Scientist: How does an antibody grip a helical surface where small alanines and a few greasy side chains lie among exposed acids? That is the problem on this Dabb family protein from Mycobacteriales.

The target sequence is MIKHVVAFKFRSEISDLDQQYIFAALNSFPDDYPTMRNWTLAPNSSNRDDTMSHAFIVEFDTRADLDAYLTGAAHEKFVQEVWRPAVKTQIIVTLESVGSIADSE

The starting antibody Fv is VH: EVQLVESGGGLVKPGGSLRLSCAASGYTVKPFFAHWVRQAPGKGLEWIGYIFISNGTTHYNEKFKTRFTISVDKAKNSAYLQMNSLRAEDTAVYYCTRRVSLAQPRWYWGQGTLVTVSS VL: DIQMTQSPSSLSASVGDRVTITCRASEDIYKYLAWYQQKPGKVPKLLIYDASTLQTGVPSRFSGTGSGTDYTLTISSLQPEDVATYFCQQSRSSPPTFGQGTKLEIK

This is the structural model for those sequences.
């Protein structure tokens, strides 16, 4: 199982309405990509670090499913036309579970 | 070309309810949003709220949030405005508008439907 | 709520005149400003969005400028069909709010 995590902060000039539009678009991704599991989009509630204001977290069964999402034309169009102009900063982390041992142990 | 047709307006008594419809024809570009806006006679425009057609996510002007509900039927490419507890000051022409792209904000407007709230 | 104040409230001009209408926001709206044209009994028509970007199909005699709190709609050479009420609208903060309108007439 692959976990893909994106923490981000919008540019200060991005309107409240455009932020809400972007949240709605992000929350539509599980409908557009049936291989997505456990989609979460939430504000950062940390008292220790407020560098990033929000994050989304999603799981894929395989690396191939993640790669199909990341390299798809729809994803690339969203990134170029919507995401990059709106996002001031982000951190992207892709994690692989170490707990899948059913076939070897 | 996208065309928007509002319907469901009419005369209603204070305290009553009314459901407006906005049917779209032509193609739609995903993602897109349906907005409701109103204009009282001789007055300016007032934004009510929107719905994201794909997943039903809504956002409201706080003024209307307790009385008005926006919904969507994705299969019919239609948006709805449910108005409850209507008051005389809700008398207006109600428009639906649609934004077809986040990157290229192009707005289509319907012709409006008149709601009259009167005894 | 962000208040939008238009100036003037009404104006008369001759065909061929340069016409300007101003819109002031109560706080910085970062160019999240649109201009609409509304003829009597008709729907509002978007002219300009993002302060200065002309909507497709709008004549090039219309232009918008401004930043911060102060924005201007200009008609470079007034035509008879430009008789209408003009509204500005901010979309920086919810709720989006509109100016009270400027009624433009031909002398």

Colleague: It has to cover the nonpolar patches while leaving the carboxylates with water or a polar partner. All structures and outcomes here are computed from models, not measured. H: and L: mark the binder's heavy and light chains, target residues have no prefix, and numbering is sequential along each chain.

Scientist: Say we engineer in H:L102S and L:R92T. H:Leu102 rests against Tyr21 and Val82, while L:Arg92 touches Ser15 and hydrogen-bonds to the backbone of Ser12, Ile14 and Asp16. Predicted gain, loss, or no real change?

Colleague: Loss. The model cannot place this mutant reliably. Serine offers less nonpolar surface and threonine less reach, so either could be responsible.

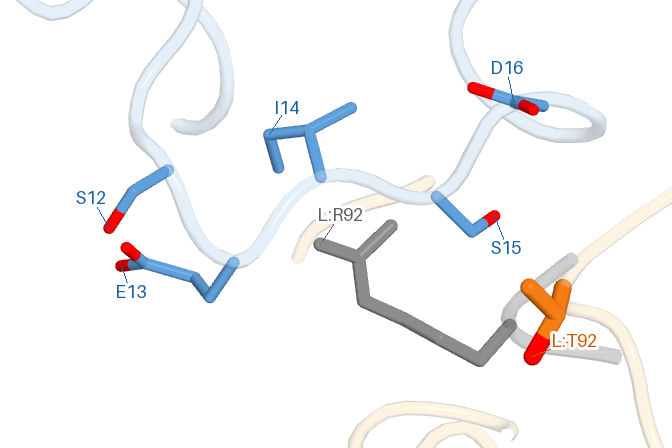
L:R92T is shown near Ser12, Ile14, Ser15 and Asp16, with the old side chain gray, the new one orange and the target's residues blue. Only one of the repeated predictions is pictured each time, with dashes for its possible hydrogen bonds; the text counts only contacts that most of the models share.

Scientist: Back on the starting design, take L:Y32I with L:R92I. L:Tyr32, in CDR-L1, lies against Ile14, Ser15 and Asp18, hydrogen-bonding to Asp18 and the Ser15 backbone. Does the pair reduce predicted affinity?

Colleague: Yes, it does, and no dependable binding geometry emerges. Isoleucine side chains cannot form hydrogen bonds, which probably suits this polar stretch poorly.

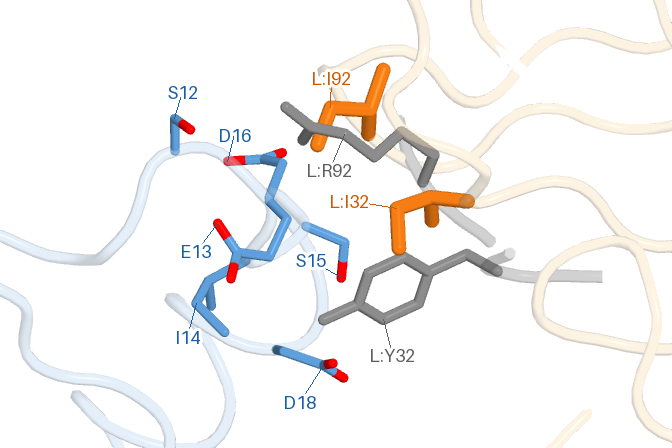
L:R92I and L:Y32I are shown with Ser12 through Asp16 and Asp18.

Scientist: In the model, does putting L:Y32M and L:R92G at those same positions tighten or loosen the complex?

Colleague: It loosens it, again leaving the placement uncertain. Methionine lacks tyrosine's hydroxyl and glycine has no side chain, so lost polar contacts are a plausible cause. The starting design remains the running best.

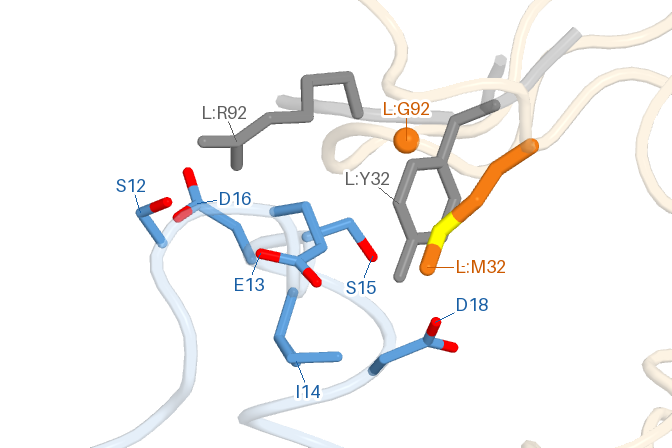
L:Y32M and L:R92G are shown with Ser12 through Asp16 and Asp18.

Scientist: H:Phe52, in CDR-H2, covers Ala24, Ala25 and Ser28. With H:F52L, is the prediction a gain or a loss?

Colleague: A gain, and this becomes the running best. Leucine keeps only Ala24, but H:Pro31 now meets Tyr21 and Ala24, and H:Leu102 reaches Asp18. The smaller side chain may let neighboring loops settle closer. That is tentative, since the H:Lys30 salt bridge to Asp32 and the H:His35 hydrogen bond to Tyr21 both disappear.

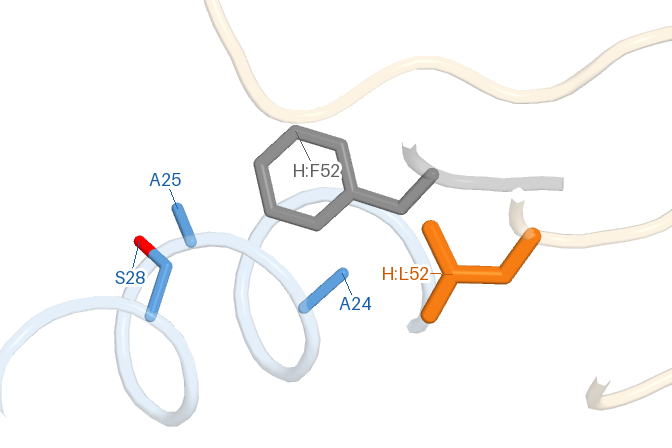
H:F52L is shown with Ala24, Ala25 and Ser28.

Scientist: H:Ser101, in CDR-H3, only grazes Tyr21. Does H:S101P reduce predicted affinity?

Colleague: Yes, sharply, and the model finds no convincing complex. So faint a contact hardly explains that. Proline restricts the backbone and removes its amide hydrogen, so it may distort the loop.

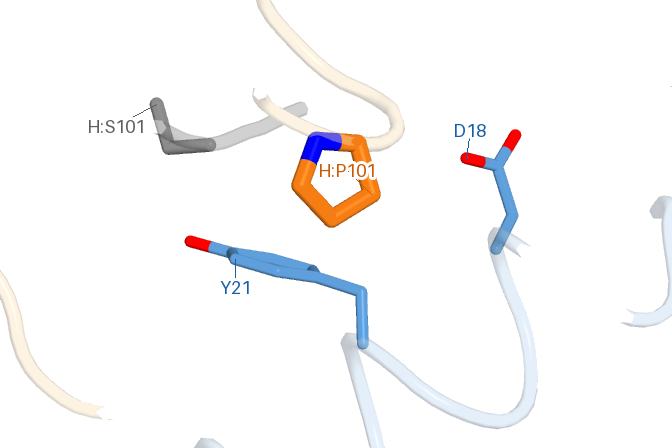
H:S101P is laid onto the earlier design's pose, with Asp18 and Tyr21.

Scientist: In the running best, H:Pro31 touches Tyr21, Ala24 and Ala25, and H:Leu102 touches Asp18, Tyr21, Ile22 and Val82. Do H:P31I and H:L102F together tighten or loosen the modelled complex?

Colleague: They tighten it, and both are carried forward. Isoleucine sits on Tyr21 and Ala24, and phenylalanine keeps leucine's partners. The H:Lys30 salt bridge returns and H:His35 and H:Trp107 meet Leu17, though L:Ser94 loses a hydrogen bond to Asp16. Larger nonpolar groups may fill this face better, but neither mutation can take the credit alone.

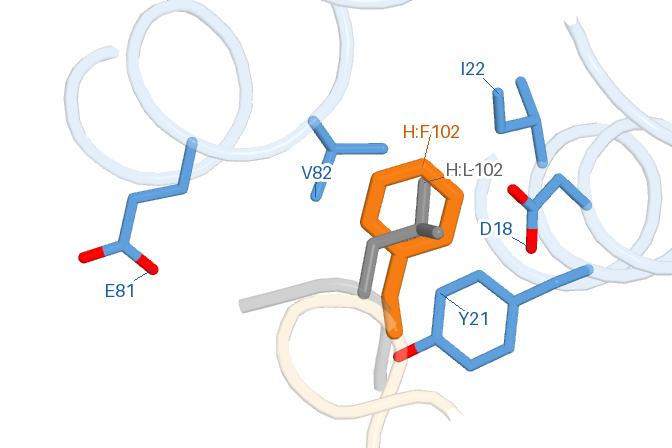
H:L102F is shown with Asp18, Tyr21, Ile22, Glu81 and Val82.

Scientist: Suppose we put H:K30Y in CDR-H1, where the lysine pairs with Asp32. Predicted gain or loss?

Colleague: A large loss, with no trustworthy docking. Tyrosine cannot balance the acid's charge. An earlier mutant improved without that salt bridge, though, so the ring's bulk may matter too.

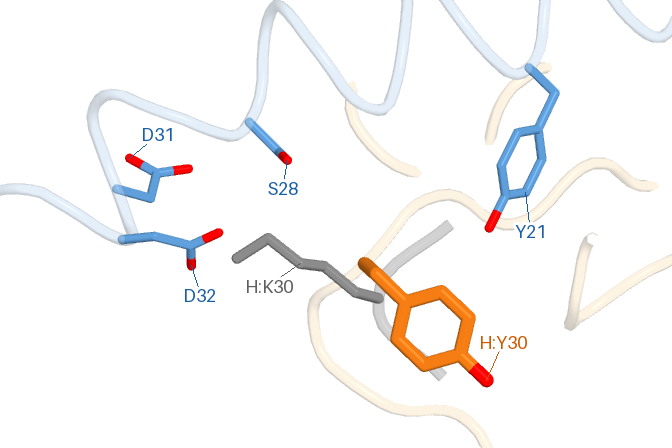
H:K30Y is laid onto the earlier design's pose, with Tyr21, Ser28, Asp31 and Asp32.

Scientist: H:Phe102 lies against Asp18, Tyr21, Ile22 and Val82. L:Arg92 now bonds to the backbone of Ser12, Glu13 and Asp16 and touches Ser15. Does H:F102L with L:R92W reduce predicted affinity?

Colleague: Yes, greatly, and the binding geometry is unresolved. Leucine served at H:102 in earlier designs, so I suspect the rigid tryptophan, which cannot mimic arginine's flexible reach to backbone carbonyls. The pair doesn't isolate it, however.

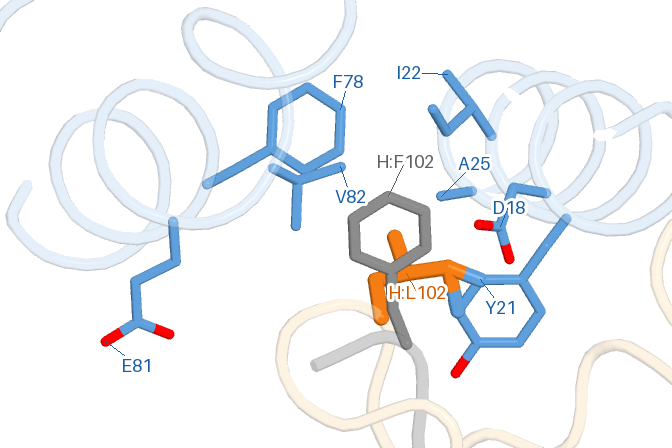
H:F102L is shown with Asp18, Tyr21, Ile22, Phe78 and Val82.

Scientist: L:Tyr32 still lies along Ile14 and bonds to Asp18 and the Ser15 backbone. Does L:Y32H alone tighten or loosen the modelled complex?

Colleague: It loosens it considerably. Histidine touches Ser15 and bonds to the Glu13 backbone, but tyrosine's hydrogen bonds are gone. H:Phe33 also leaves Gln20, and H:His35 leaves Leu17. Being aromatic and polar seems insufficient; the site probably needs a hydroxyl at tyrosine's distance.

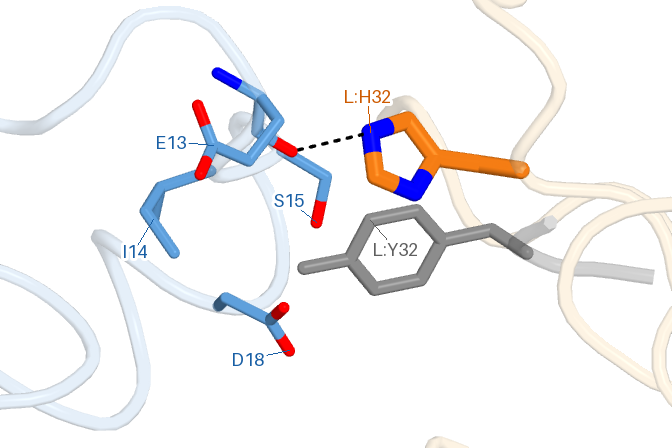
L:Y32H is shown with Glu13, Ile14, Ser15 and Asp18.

Scientist: H:Phe33 covers Gln20, Tyr21 and Ala24, and H:Arg99 forms a salt bridge with Asp18. Say we introduce H:F33Q and H:R99E. What is predicted for binding?

Colleague: A large loss, and the model settles on no credible arrangement. Glutamate would put like charges together, while glutamine gives up an aromatic surface. Both could contribute.

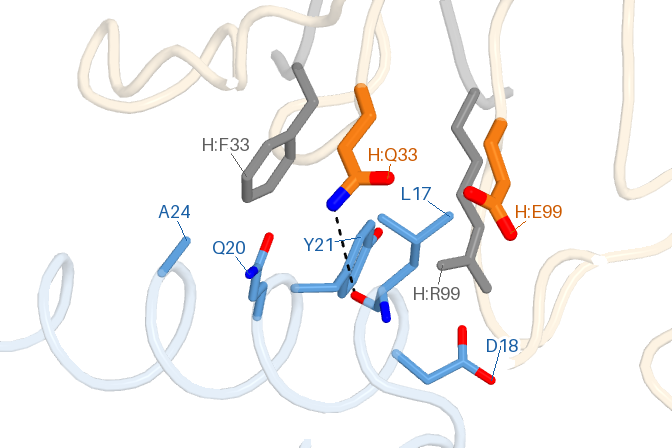
H:F33Q and H:R99E are shown with Leu17, Asp18, Gln20, Tyr21 and Ala24.

Scientist: Does H:R99N by itself, a neutral residue in place of that partner for Asp18, reduce predicted affinity?

Colleague: Yes, it does. Asparagine merely brushes Leu17, and the salt bridge is gone, along with the contacts of H:Phe33 with Ala24 and H:Trp107 with Leu17. Asp18 appears to favor a long, positive partner, so arginine stays.

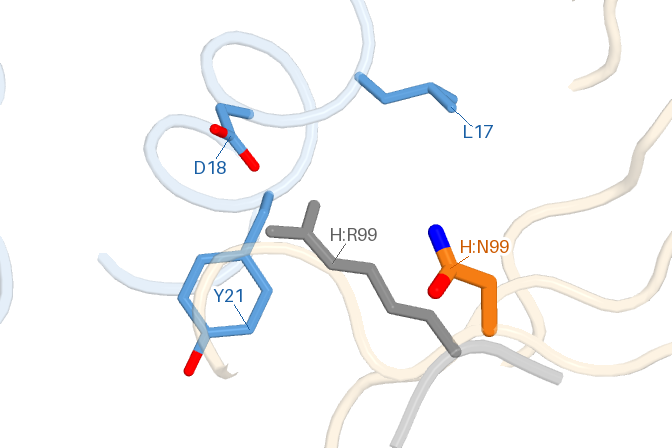
H:R99N is shown with Leu17, Asp18 and Tyr21.

Scientist: H:Ser54, in CDR-H2, has no consistent contact with the target. In the model, does H:S54Y tighten or loosen the complex?

Colleague: It tightens it, giving a new running best. The ring rests on Ser28 and the tyrosine hydrogen-bonds to Asp31, apparently spanning a gap that serine cannot. Other contacts shift: H:Val100 and H:Ser101 meet Tyr21 as H:Phe102 leaves it, H:Phe33 trades Ala24 for Leu17, and H:His35 loses Leu17.

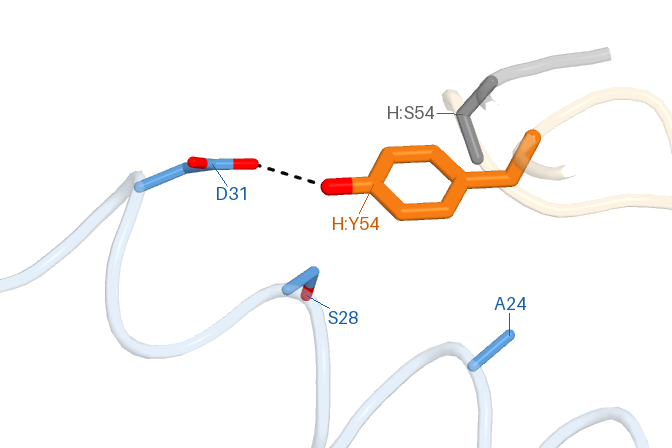
H:S54Y is shown with Ala24, Ser28 and Asp31.

Scientist: H:Ala103 skims Glu81 and Val82. L:Arg92 lies against Glu13 and Ser15 and bonds to the Ser12 and Glu13 backbone. With H:A103M and L:R92P, is a gain or a loss expected?

Colleague: A loss. Methionine reaches Ile14 and Asp18, with a backbone hydrogen bond to the latter, while H:Phe102 loses its own bond to Asp18. Proline makes just a backbone bond with Asp16, and Tyr21 swaps H:Val100 and H:Ser101 for H:Phe102. Releasing the target's loop may outweigh the new packing, though the two effects are entangled.

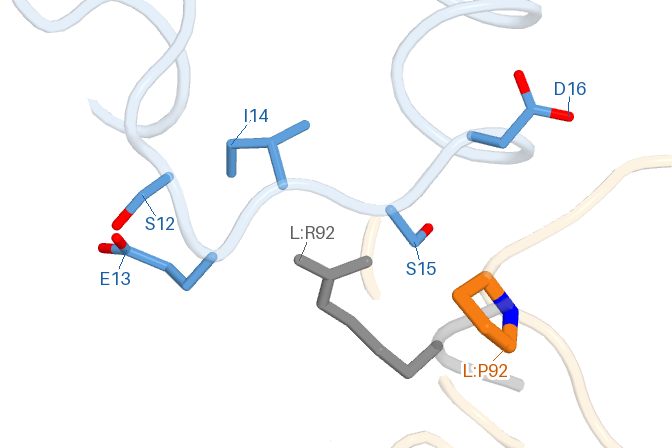
L:R92P is shown with Ser12 through Asp16.

Scientist: L:Tyr30 leans on Glu13, and L:Ser94 hydrogen-bonds to Asp16 through both backbone and side chain. Does L:Y30L with L:S94N reduce predicted affinity?

Colleague: Yes, severely, with no reliable placement on the target. Asparagine may be too long to reproduce serine's bonds, or leucine may cover Glu13 poorly. Neither mutation is kept.

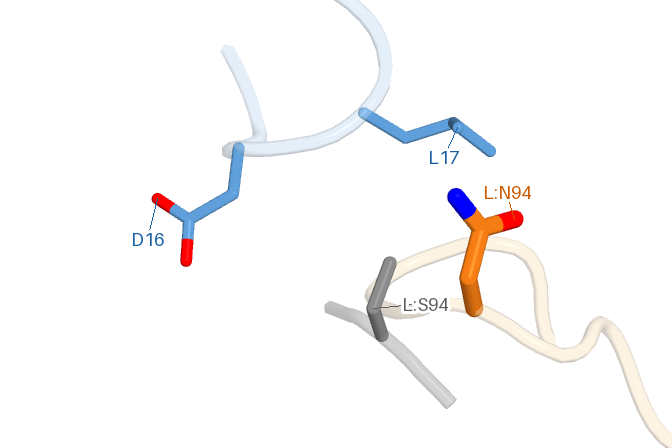
L:S94N is shown with Asp16 and Leu17.

Scientist: H:Ala34 makes no lasting target contact, and L:Pro96, in CDR-L3, just grazes Leu17. Do H:A34M and L:P96V tighten or loosen the modelled complex?

Colleague: They tighten it, and both join the running best. Methionine stays off the target and valine still only grazes Leu17, but H:His35 regains its contact with Leu17. The contacts explain little here; altered packing within the antibody is one possibility.

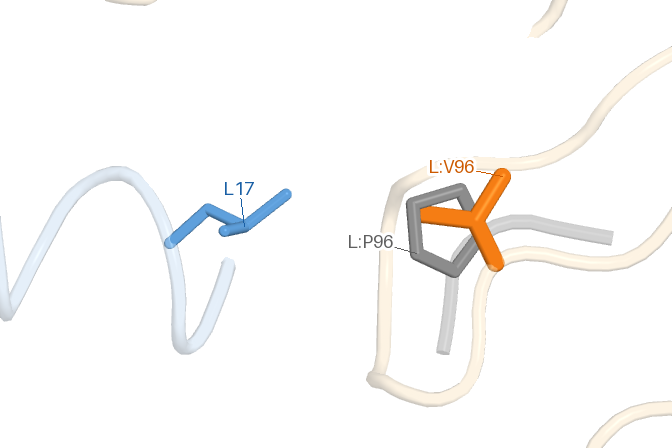
L:P96V is shown with Leu17.

Scientist: Say we engineer in L:Y32W and L:S91R. L:Tyr32 bonds to Asp18 and the Ser15 backbone, while L:Ser91 lightly touches Ser15 and Leu17. Predicted gain or loss?

Colleague: A large loss, and the model cannot position the antibody with confidence. Tryptophan lacks the hydroxyl, like the other replacements for L:Tyr32, and arginine may crowd a space that fits serine.

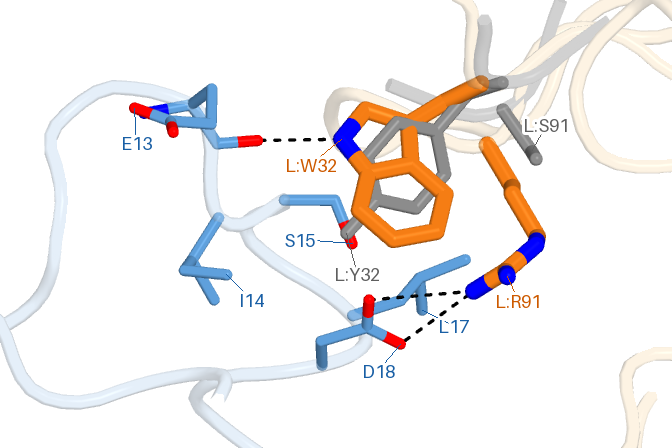
L:Y32W and L:S91R are shown with Glu13, Ile14, Ser15, Leu17 and Asp18.

Scientist: Which design comes out best overall?

Colleague: The one carrying H:P31I, H:A34M, H:F52L, H:S54Y, H:L102F and L:P96V. It is predicted to bind far better than the start, with a confidently modelled interface.

Its sequence is VH: EVQLVESGGGLVKPGGSLRLSCAASGYTVKIFFMHWVRQAPGKGLEWIGYILIYNGTTHYNEKFKTRFTISVDKAKNSAYLQMNSLRAEDTAVYYCTRRVSFAQPRWYWGQGTLVTVSS VL: DIQMTQSPSSLSASVGDRVTITCRASEDIYKYLAWYQQKPGKVPKLLIYDASTLQTGVPSRFSGTGSGTDYTLTISSLQPEDVATYFCQQSRSSPVTFGQGTKLEIK

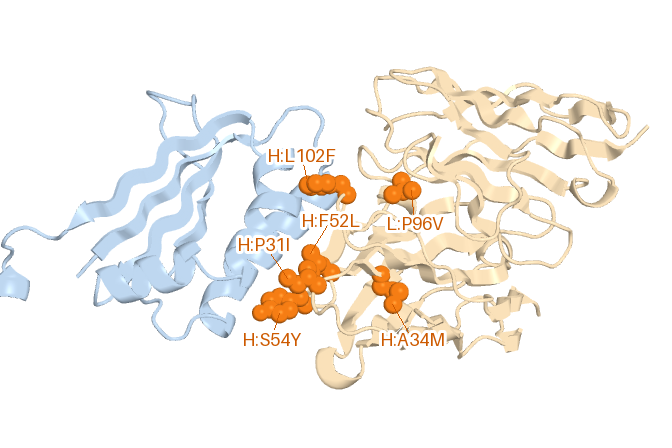
The whole final complex is shown with the target pale blue, the binder pale orange and side chains that differ from the start as orange spheres.

Scientist: So what does this target want from a binder?

Colleague: The predictions favor a nonpolar center with well-placed polar partners around it. H:Ile31, H:Phe33, H:Leu52 and H:Val100 cover the helical face around Leu17, Tyr21 and Ala24, helped by H:His35 and H:Tyr50, while H:Phe102 reaches Val82, Pro85 and Ala86. At H:52, leucine is preferred to phenylalanine.

For the acids, they favor positive side chains at H:99 for Asp18 and H:30 for Asp32, and tyrosines at L:32 for Asp18 and H:54 for Asp31. L:Ser94 bonds to Asp16, and L:Arg92 holds the backbone of the neighboring loop. Every mutant that replaces either one fares worse, though always alongside another mutation.

They argue against proline at H:101, tyrosine at H:30, removing the positive charge at H:99, and giving up the tyrosine at L:32, even for another aromatic ring.